# Fitting a nanobody to a Marchantiales phytocyanin domain protein

The nanobody in this study covered a surface made mostly of loops on a phytocyanin domain-containing protein from Marchantiales. Acidic side chains lay there alongside isoleucine, methionine, tyrosine and stretches of accessible backbone.

Target sequence: MESWRKMSSAVLVVMMFIGFSNAFPYQLFHQDLVVGGDAGWRVGYDYKSWGNEVPVRVGDILEFRYTIGEHTLTLLKSREAFDKCDMSDPVEEYEDGDTRIELTKPGWMYFVDAYGDHCDIGVKMAIKVAP

Starting nanobody sequence: QVQLQESGGGLVQAGGSLRLSCAASGSSVSKLMMGWYRQAPGKQRELVAHSNRKGETAYADSVKGRFTISRDNAKNTVYLQMNSLKPEDTAVYYCNALPKRPGRGFEQYWGQGTQVTVSS

Co-folded model of the target and the binder:
Amino acid sequence: MESWRKMSSAVLVVMMFIGFSNAFPYQLFHQDLVVGGDAGWRVGYDYKSWGNEVPVRVGDILEFRYTIGEHTLTLLKSREAFDKCDMSDPVEEYEDGDTRIELTKPGWMYFVDAYGDHCDIGVKMAIKVAP
Amino acid sequence: QVQLQESGGGLVQAGGSLRLSCAASGSSVSKLMMGWYRQAPGKQRELVAHSNRKGETAYADSVKGRFTISRDNAKNTVYLQMNSLKPEDTAVYYCNALPKRPGRGFEQYWGQGTQVTVSS
Repeated sequence: MESWRKMSSAVLVVMMFIGFSNAFPYQLFHQDLVVGGDAGWRVGYDYKSWGNEVPVRVGDILEFRYTIGEHTLTLLKSREAFDKCDMSDPVEEYEDGDTRIELTKPGWMYFVDAYGDHCDIGVKMAIKVAP
Repeated sequence: QVQLQESGGGLVQAGGSLRLSCAASGSSVSKLMMGWYRQAPGKQRELVAHSNRKGETAYADSVKGRFTISRDNAKNTVYLQMNSLKPEDTAVYYCNALPKRPGRGFEQYWGQGTQVTVSS
């Protein structure tokens, strides 16, 4: 990921005033984040901490990396379904090994691994999306 | 429930080929994630090949380019074509299938296995 060149304080102040009339393109400010970092989507990683500690907002992309045949990704509707690992009415299901999710609305999202008992043993993440 | 029966194993010389078959009953293979695993004596069962419900595949590094997983929906059967066989491929090969359980996610079902022996 290419970092932005930092602007001087004077340029940043001018950009703030001009920014009310000229917005930067959306794709210059979004993040692409691999859930779990180098660990990816696996058994034994602390996704509760990752989800609580990594700030994300509308326009960011979450990437879930996993081996096809060993994990899946399921988006659930509610905290209640997430807490119970209840996959009877999912929002969406993925099994492609490299799942990229664009965050389009603020609020909570609930991700689980529907493979075997993985959700029950902690392969799940709740994350709050900022506006 | 899903039942799986493997066939096509046997003795083959190094460099040879075999095709394993996995006949499924109780569900259509088009609705299942399907895979082949193998277990050599004293080793853990390892993934060899996987085909998800969209037909996307994954292979163990040790078999890439030599093995191919495929499906025949009309016969409700999954195949493992094994080419350029090596003595290291000697193992019991297991078919697995993963139906989605209502409310719980995917559960693994296994066949009884078929022996593949590759002589030098």

Residues are numbered sequentially along each chain, without an antibody numbering scheme. All structures were computed, and every binding outcome is a prediction from the modeled interface, not a measurement.

At the start, the binder's CDR2 loop faced target I68, G69, E93, E95 and D96. M33 in CDR1 rested on target T72 and E95, while CDR3 reached target T72, E93 and A114 to G116. Each step altered the running best, and its replacements were carried forward only if the prediction improved.

## Step 1: G103L/G105V

Both glycines lay in CDR3, where G103 grazed target C85 to S88 and G105 grazed target M87 and A114. The pair was predicted to weaken affinity greatly and was discarded. The model could not place the variant reliably. Branched side chains may have crowded or stiffened the loop, though neither replacement could be blamed individually.

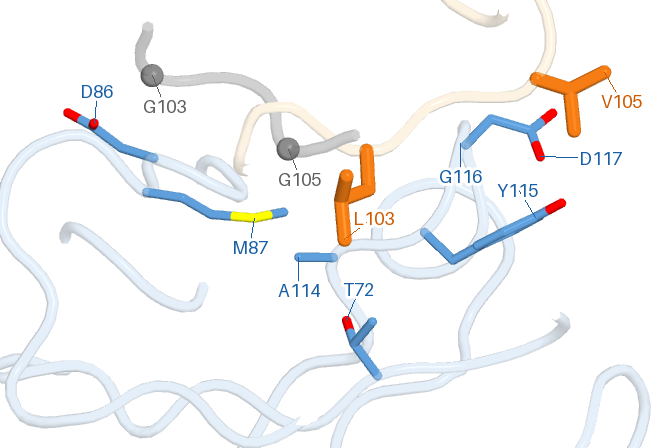
G103L/G105V laid onto the earlier pose near target M87 and A114, with old side chains gray, new ones orange and target residues blue. Only one of the repeated predictions is pictured each time, with dashes for its possible hydrogen bonds; only those that persist from model to model count as bonds in the text.

## Step 2: H50S/G105W

H50 in CDR2 lay against target I68 and G69, and G105 lightly touched target M87 and A114. The expected effect on affinity was beneficial, and the variant became the running best. S50 formed a hydrogen bond to the backbone of target I68, while W105 only skimmed target A114 and G116. Framework L47 also met target E70, although R53 lost its salt bridge to target E93. The new hydrogen bond was a plausible source of the gain, but the replacements were not separated.

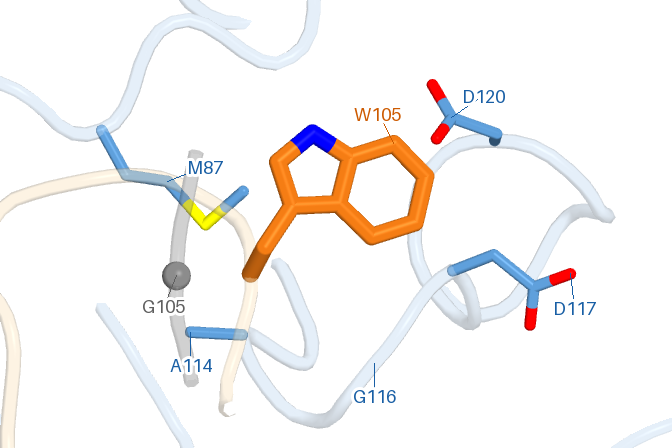
G105W near target M87, A114 and G116.

## Step 3: G103A

G103 made only glancing contact with target M87. With alanine there, predicted binding fell sharply, and glycine was retained. No dependable pose emerged. Since the addition was merely a methyl group, the loop probably needed either very close clearance or a backbone conformation that favors glycine.

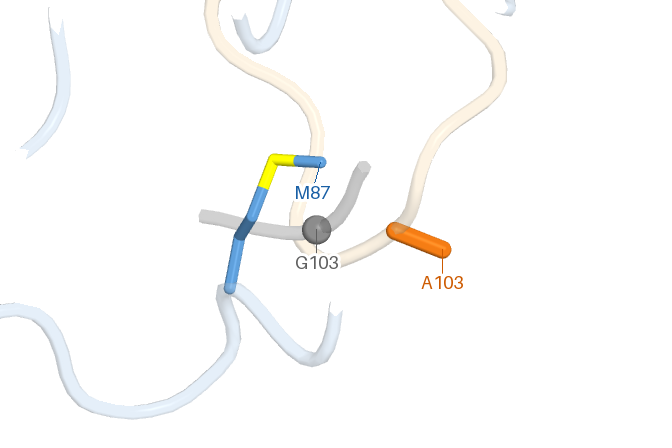
G103A beside target M87.

## Step 4: S50T/R104K

S50 hydrogen-bonded to the backbone of target I68. R104 in CDR3 rested on target M87 and formed a salt bridge with target D120. Relative to the running best, the pair was likely beneficial for binding, and both replacements were carried forward.

T50 kept the hydrogen bond and lay against target G69, whereas K104 lost the salt bridge and only brushed target M87. Binder M33 gained contact with target T72 and Y115, and framework Y37 with target E70. Threonine's extra methyl group may have seated the binder better, though lysine could also have contributed.

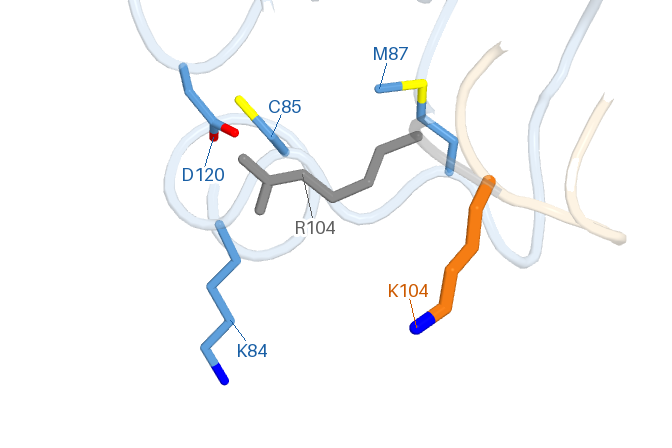
R104K near target M87 and D120.

## Step 5: M34V/T50H

M34 in CDR1 had no steady target contact, while T50 bonded to the backbone of target I68. With both replaced, the binder appeared in the model to fall far short of the running best, which stood. V34 made no steady contact either. H50 touched target I68 and G69 without the hydrogen bond, and binder Y37 lost its hold on target E70. The contacts pointed toward position 50, although an internal effect of V34 remained possible.

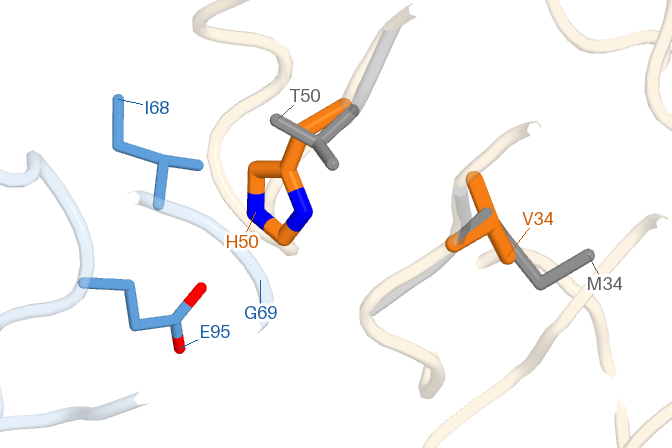
M34V/T50H near target I68, G69 and E95, with the old binder laid onto the new pose.

## Step 6: R53S

R53 in CDR2 lay along target E95 and formed a salt bridge with it. Serine was predicted to weaken affinity severely and was not kept. The variant had no reliable docking position. Short and neutral, serine presumably could supply neither the reach nor the charge that suited this acidic patch.

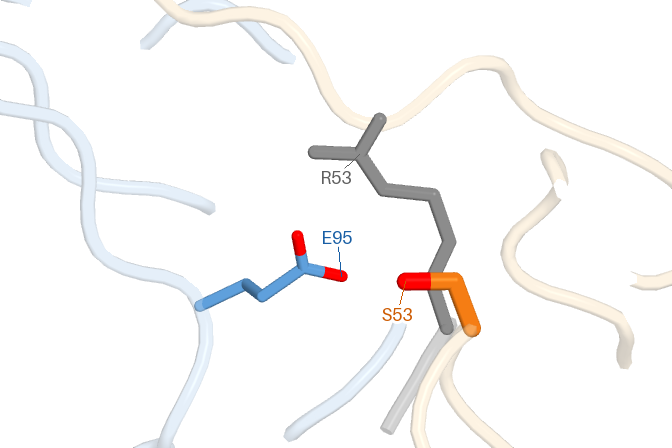
R53S laid onto the earlier pose beside target E95.

## Step 7: N52V

N52 in CDR2 touched target I68 and E95 and hydrogen-bonded to the backbone of the latter. The computed effect of valine was strongly detrimental, so asparagine stayed. The model settled on no convincing complex. Valine is similar in size but has no side-chain hydrogen-bonding group, suggesting that a well-placed amide mattered here.

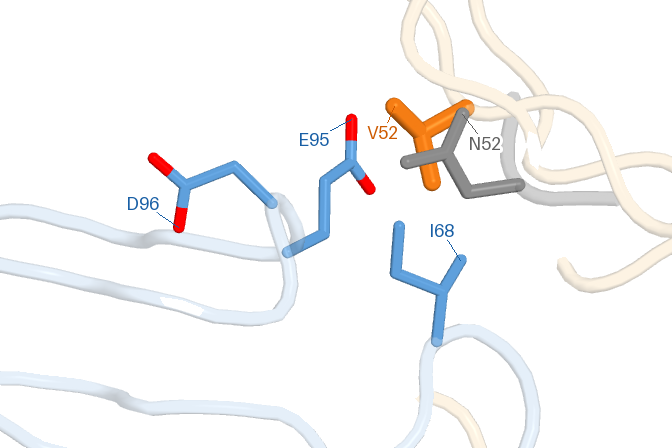
N52V near target I68, E95 and D96.

## Step 8: W105G

By now W105 rested against target A114 and G116. When glycine was restored, predicted binding went up, giving a new running best. G105 only grazed target M87 and A114, but N96 in CDR3 gained a hydrogen bond to target Y115. Binder G103 lost a backbone bond to target S88 and bonded to target M87 in the new design.

A more flexible loop may have settled better. The result also suggested that serine had driven the gain in step 2, although the surrounding sequence had since changed.

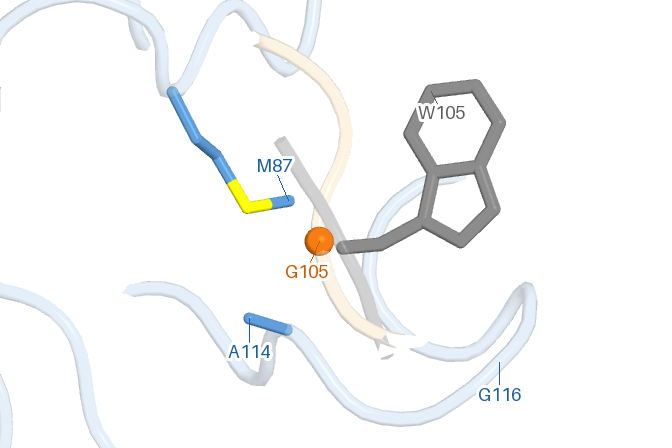
W105G near target M87, A114 and G116.

## Step 9: G105S

The restored G105 sat lightly against target M87 and A114. Serine was judged likely to be highly detrimental to binding and was dropped. S105 pressed on both residues and hydrogen-bonded to the backbone of target G116. However, binder N96 and Q108 lost their bonds to target Y115, and Y37 lost packing against target E70. Local gains had apparently disturbed the wider interface. Size alone was no explanation, since tryptophan had been tolerated.

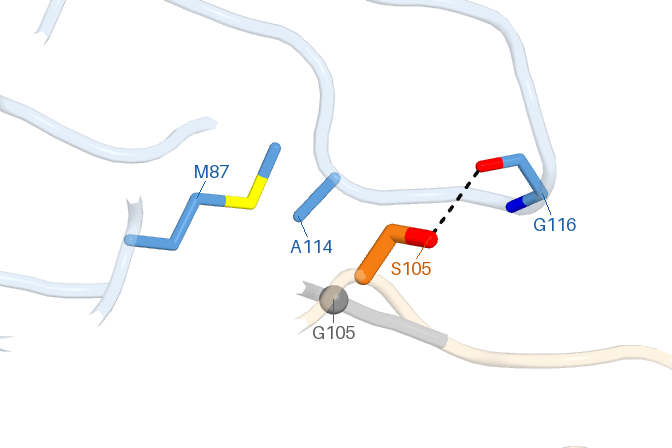
G105S near target M87, A114 and G116.

## Step 10: E56D/F106L

E56 in CDR2 skimmed target I68, E95 and D96. F106 in CDR3 lay against target T72 and A114, with its backbone bonded to that of target A114 and G116. With the pair in place, the modeled binder underperformed the running best and was set aside. D56 touched target I68, and L106 kept the backbone bonds but lost the side-chain packing. Leucine probably covered this patch less well than a flat ring, though aspartate's share was unknown.

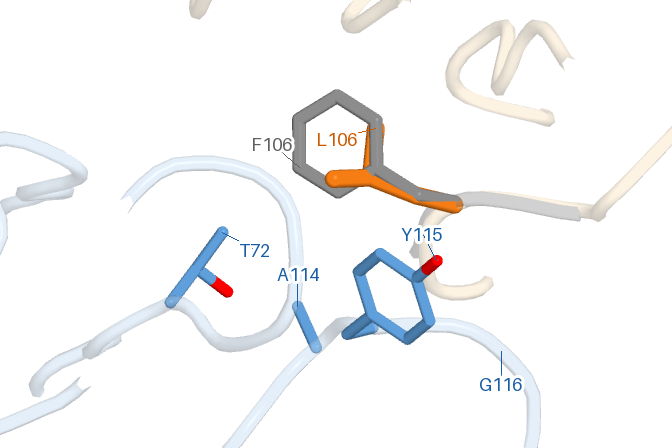
F106L near target T72, A114 and G116.

## Step 11: F106S

Here F106, with its ring against target T72 and A114, was replaced alone. Serine was predicted to reduce affinity greatly and was rejected. No trustworthy pose was found. Serine has the same backbone hydrogen-bonding groups, so the ring was probably needed to pack and hold that backbone in place.

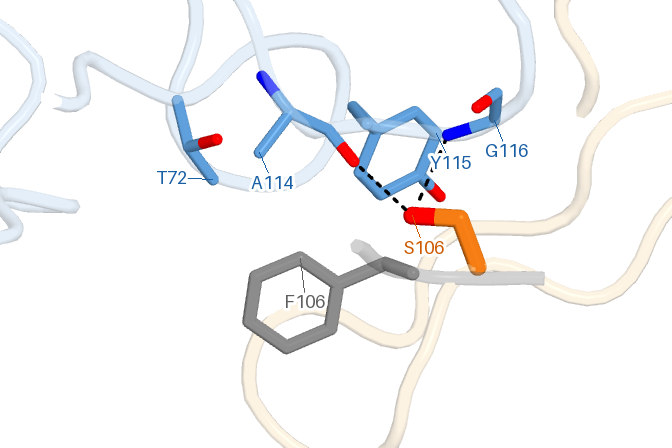
F106S near target T72, A114 and G116.

## Step 12: T50I/N96D

T50 hydrogen-bonded to the backbone of target I68, and binder N96 to target Y115. The expected effect on affinity was a large loss, and neither replacement was kept. I50 touched target I68 and G69 but had no hydroxyl to offer, while the binder's new D96 scarcely reached target Y115. Framework Y37 and L47 both lost target E70. Either missing hydrogen bond could have contributed, as could added negative charge near an acidic surface.

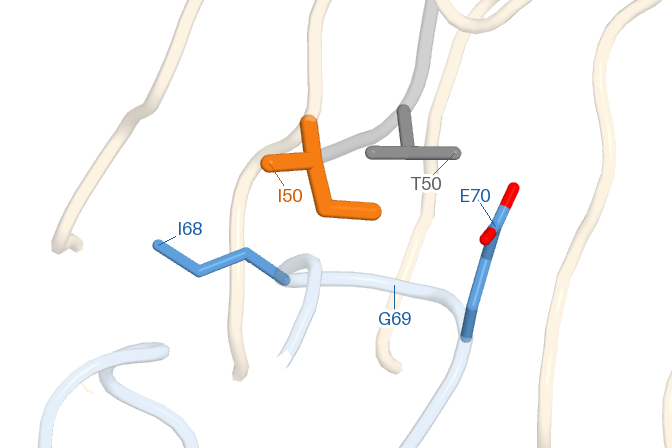
T50I near target I68, G69 and E70.

## Step 13: F106R/Q108V

F106 supplied packing and backbone bonds around target A114, and Q108 in CDR3 hydrogen-bonded to target Y115. With both replaced, predicted binding dropped steeply, leaving the running best unchanged. R106 reached target C85, M87 and G116 and formed a salt bridge with target D120, but the original backbone bonds disappeared. V108 touched target Y115 without bonding, and binder G103 lost its bond to target M87. The new charge pair apparently could not offset these combined losses.

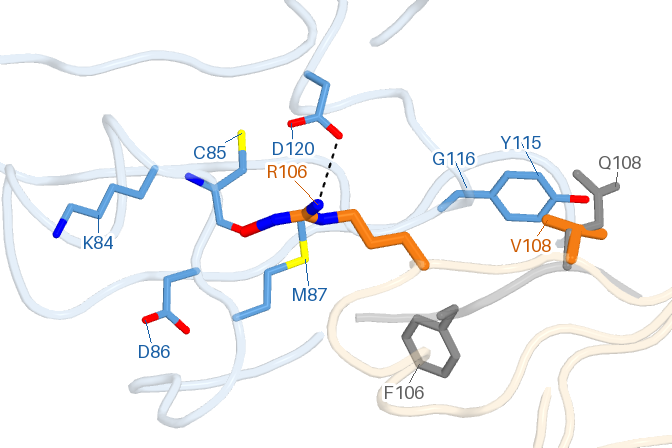
F106R/Q108V near target C85, M87, Y115 and D120, with the old binder laid onto the new pose.

## Step 14: N52Q

N52 fitted against target I68 and E95, bonding to the backbone of E95. Glutamine was predicted to be far worse for binding than the running best and was not adopted. The model could not position this variant with confidence. Glutamine keeps the amide but adds a methylene group, so, taken with N52V, the result suggested that both chemistry and length mattered.

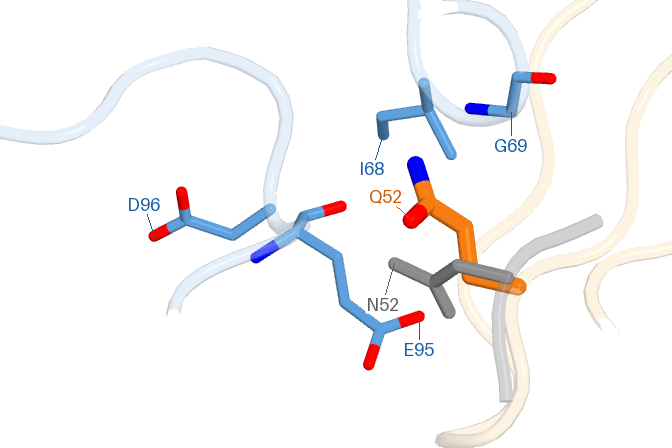
N52Q laid onto the earlier pose near target I68 and E95.

## Step 15: G103Q/G105T

G103 shared a backbone hydrogen bond with target M87, and G105 brushed target M87 and A114. The doubly replaced binder appeared in the model to trail the running best by a wide margin, so both glycines stayed. Its placement was unresolved. Either replacement might have sufficed, since even small side chains had been costly at each position.

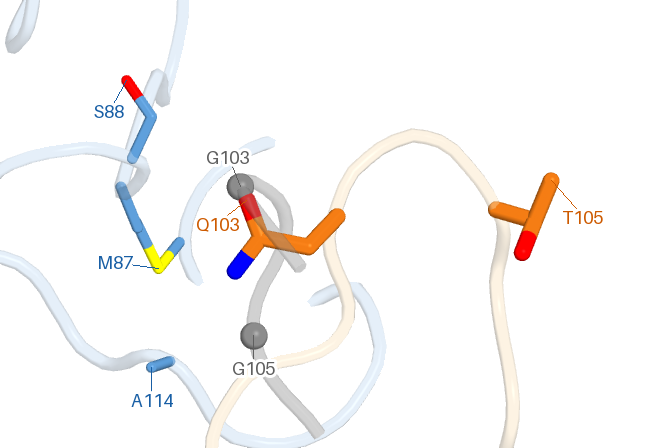
G103Q/G105T laid onto the earlier pose near target M87, S88 and A114.

## Step 16: T50H

T50, bonded to the backbone of target I68 and touching target G69, was this time replaced alone. Histidine was predicted to weaken affinity greatly, and threonine was retained. H50 touched both residues without the hydrogen bond. Binder Y37 lost target E70 and M33 lost target Y115, although R53 regained its salt bridge to target E93. This isolated the value of threonine, whose compact hydroxyl-bearing side chain probably let neighboring residues approach the target.

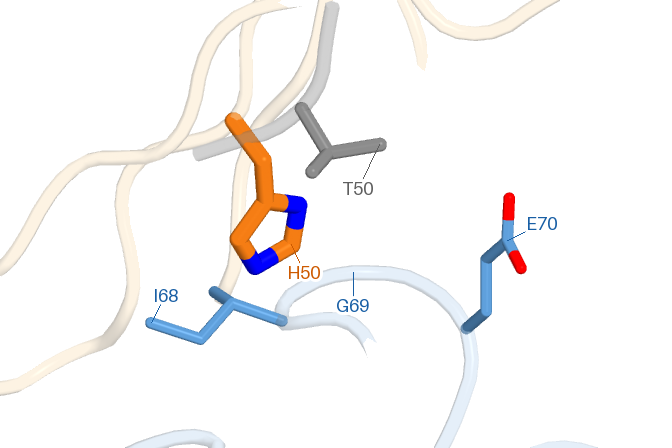
T50H near target I68, G69 and E70.

## Step 17: K104W/F106L

K104 only brushed target M87, whereas F106 lay against target T72 and A114. The computed effect on affinity was severely detrimental, and the pair was discarded. No credible pose remained. Leucine had allowed one in step 10, so bulky W104 may have added to the damage, but it was never tested alone.

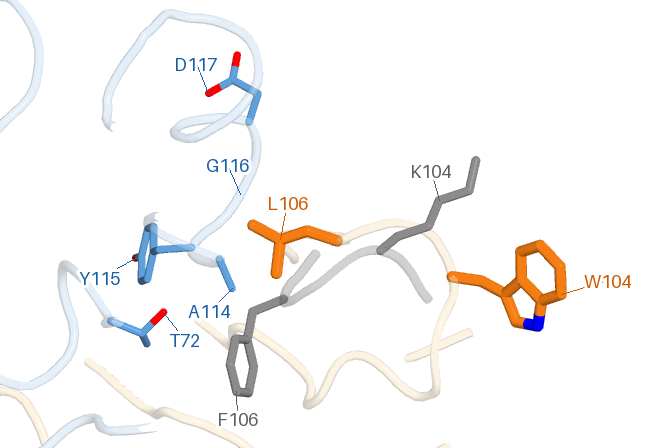
K104W/F106L laid onto the earlier pose near target T72, A114 and G116.

## Step 18: T50S/R53N

T50 bonded to the backbone of target I68, while R53 held target E95 through a salt bridge, packing and a backbone hydrogen bond. With the pair applied, predicted binding fell sharply, and the running best stood. The model found no reliable arrangement. Serine had worked at position 50 before and R53S had been costly alone, making loss of arginine the likelier cause.

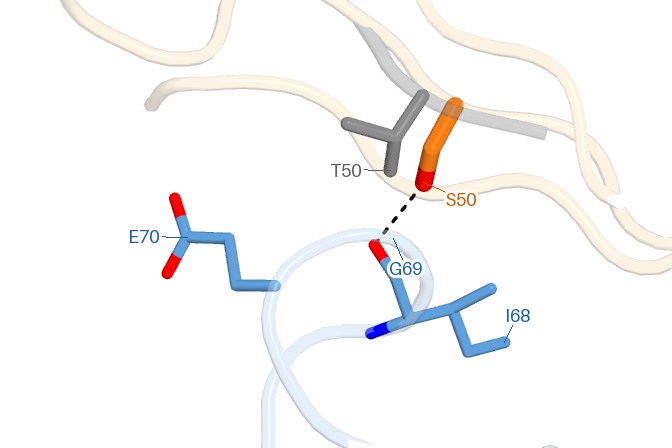
T50S near target I68, G69 and E70.

## The overall best

The best design came from step 8 and differed from the start only by H50T/R104K. It had a confidently modeled interface and was predicted to bind far better than the starting nanobody.

Final sequence: QVQLQESGGGLVQAGGSLRLSCAASGSSVSKLMMGWYRQAPGKQRELVATSNRKGETAYADSVKGRFTISRDNAKNTVYLQMNSLKPEDTAVYYCNALPKRPGKGFEQYWGQGTQVTVSS

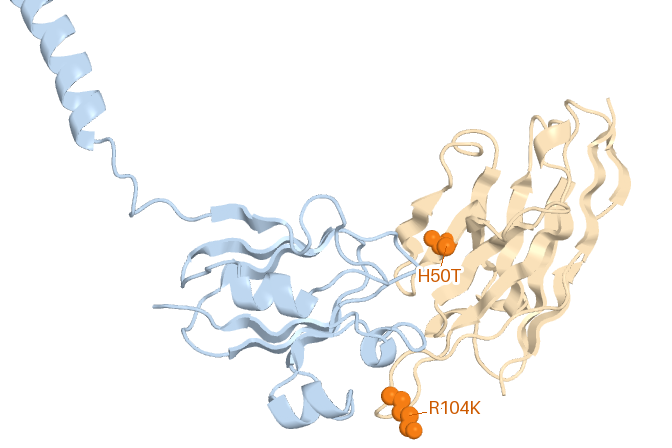
The whole final complex, with the target pale blue, the binder pale orange and the H50T/R104K side chains as orange spheres.

## What this target wants from a binder

In CDR2, the predictions favored a small hydroxyl-bearing side chain at position 50, with threonine in the best design, to bond to the backbone of target I68. They favored asparagine at 52 for the backbone of target E95, and a long, positive arginine at 53 for its carboxylate.

In CDR3, they favored glycine at 103 and 105 and a phenylalanine ring at 106, lying on target T72 and A114 with backbone bonds to target A114 and G116. Lysine at 104 was compatible, but had no demonstrated benefit of its own.

Supporting contacts, none tested by a single replacement, came from binder M33, N96, L98 and Q108 around target Y115, framework Y37 and L47 at target E70, and K100 at target E93.

The predictions argued against histidine at 50, altering N52, or removing the charge at 53 or the ring at 106. They also disfavored adding side chains to the two CDR3 glycines, even where doing so created new local contacts.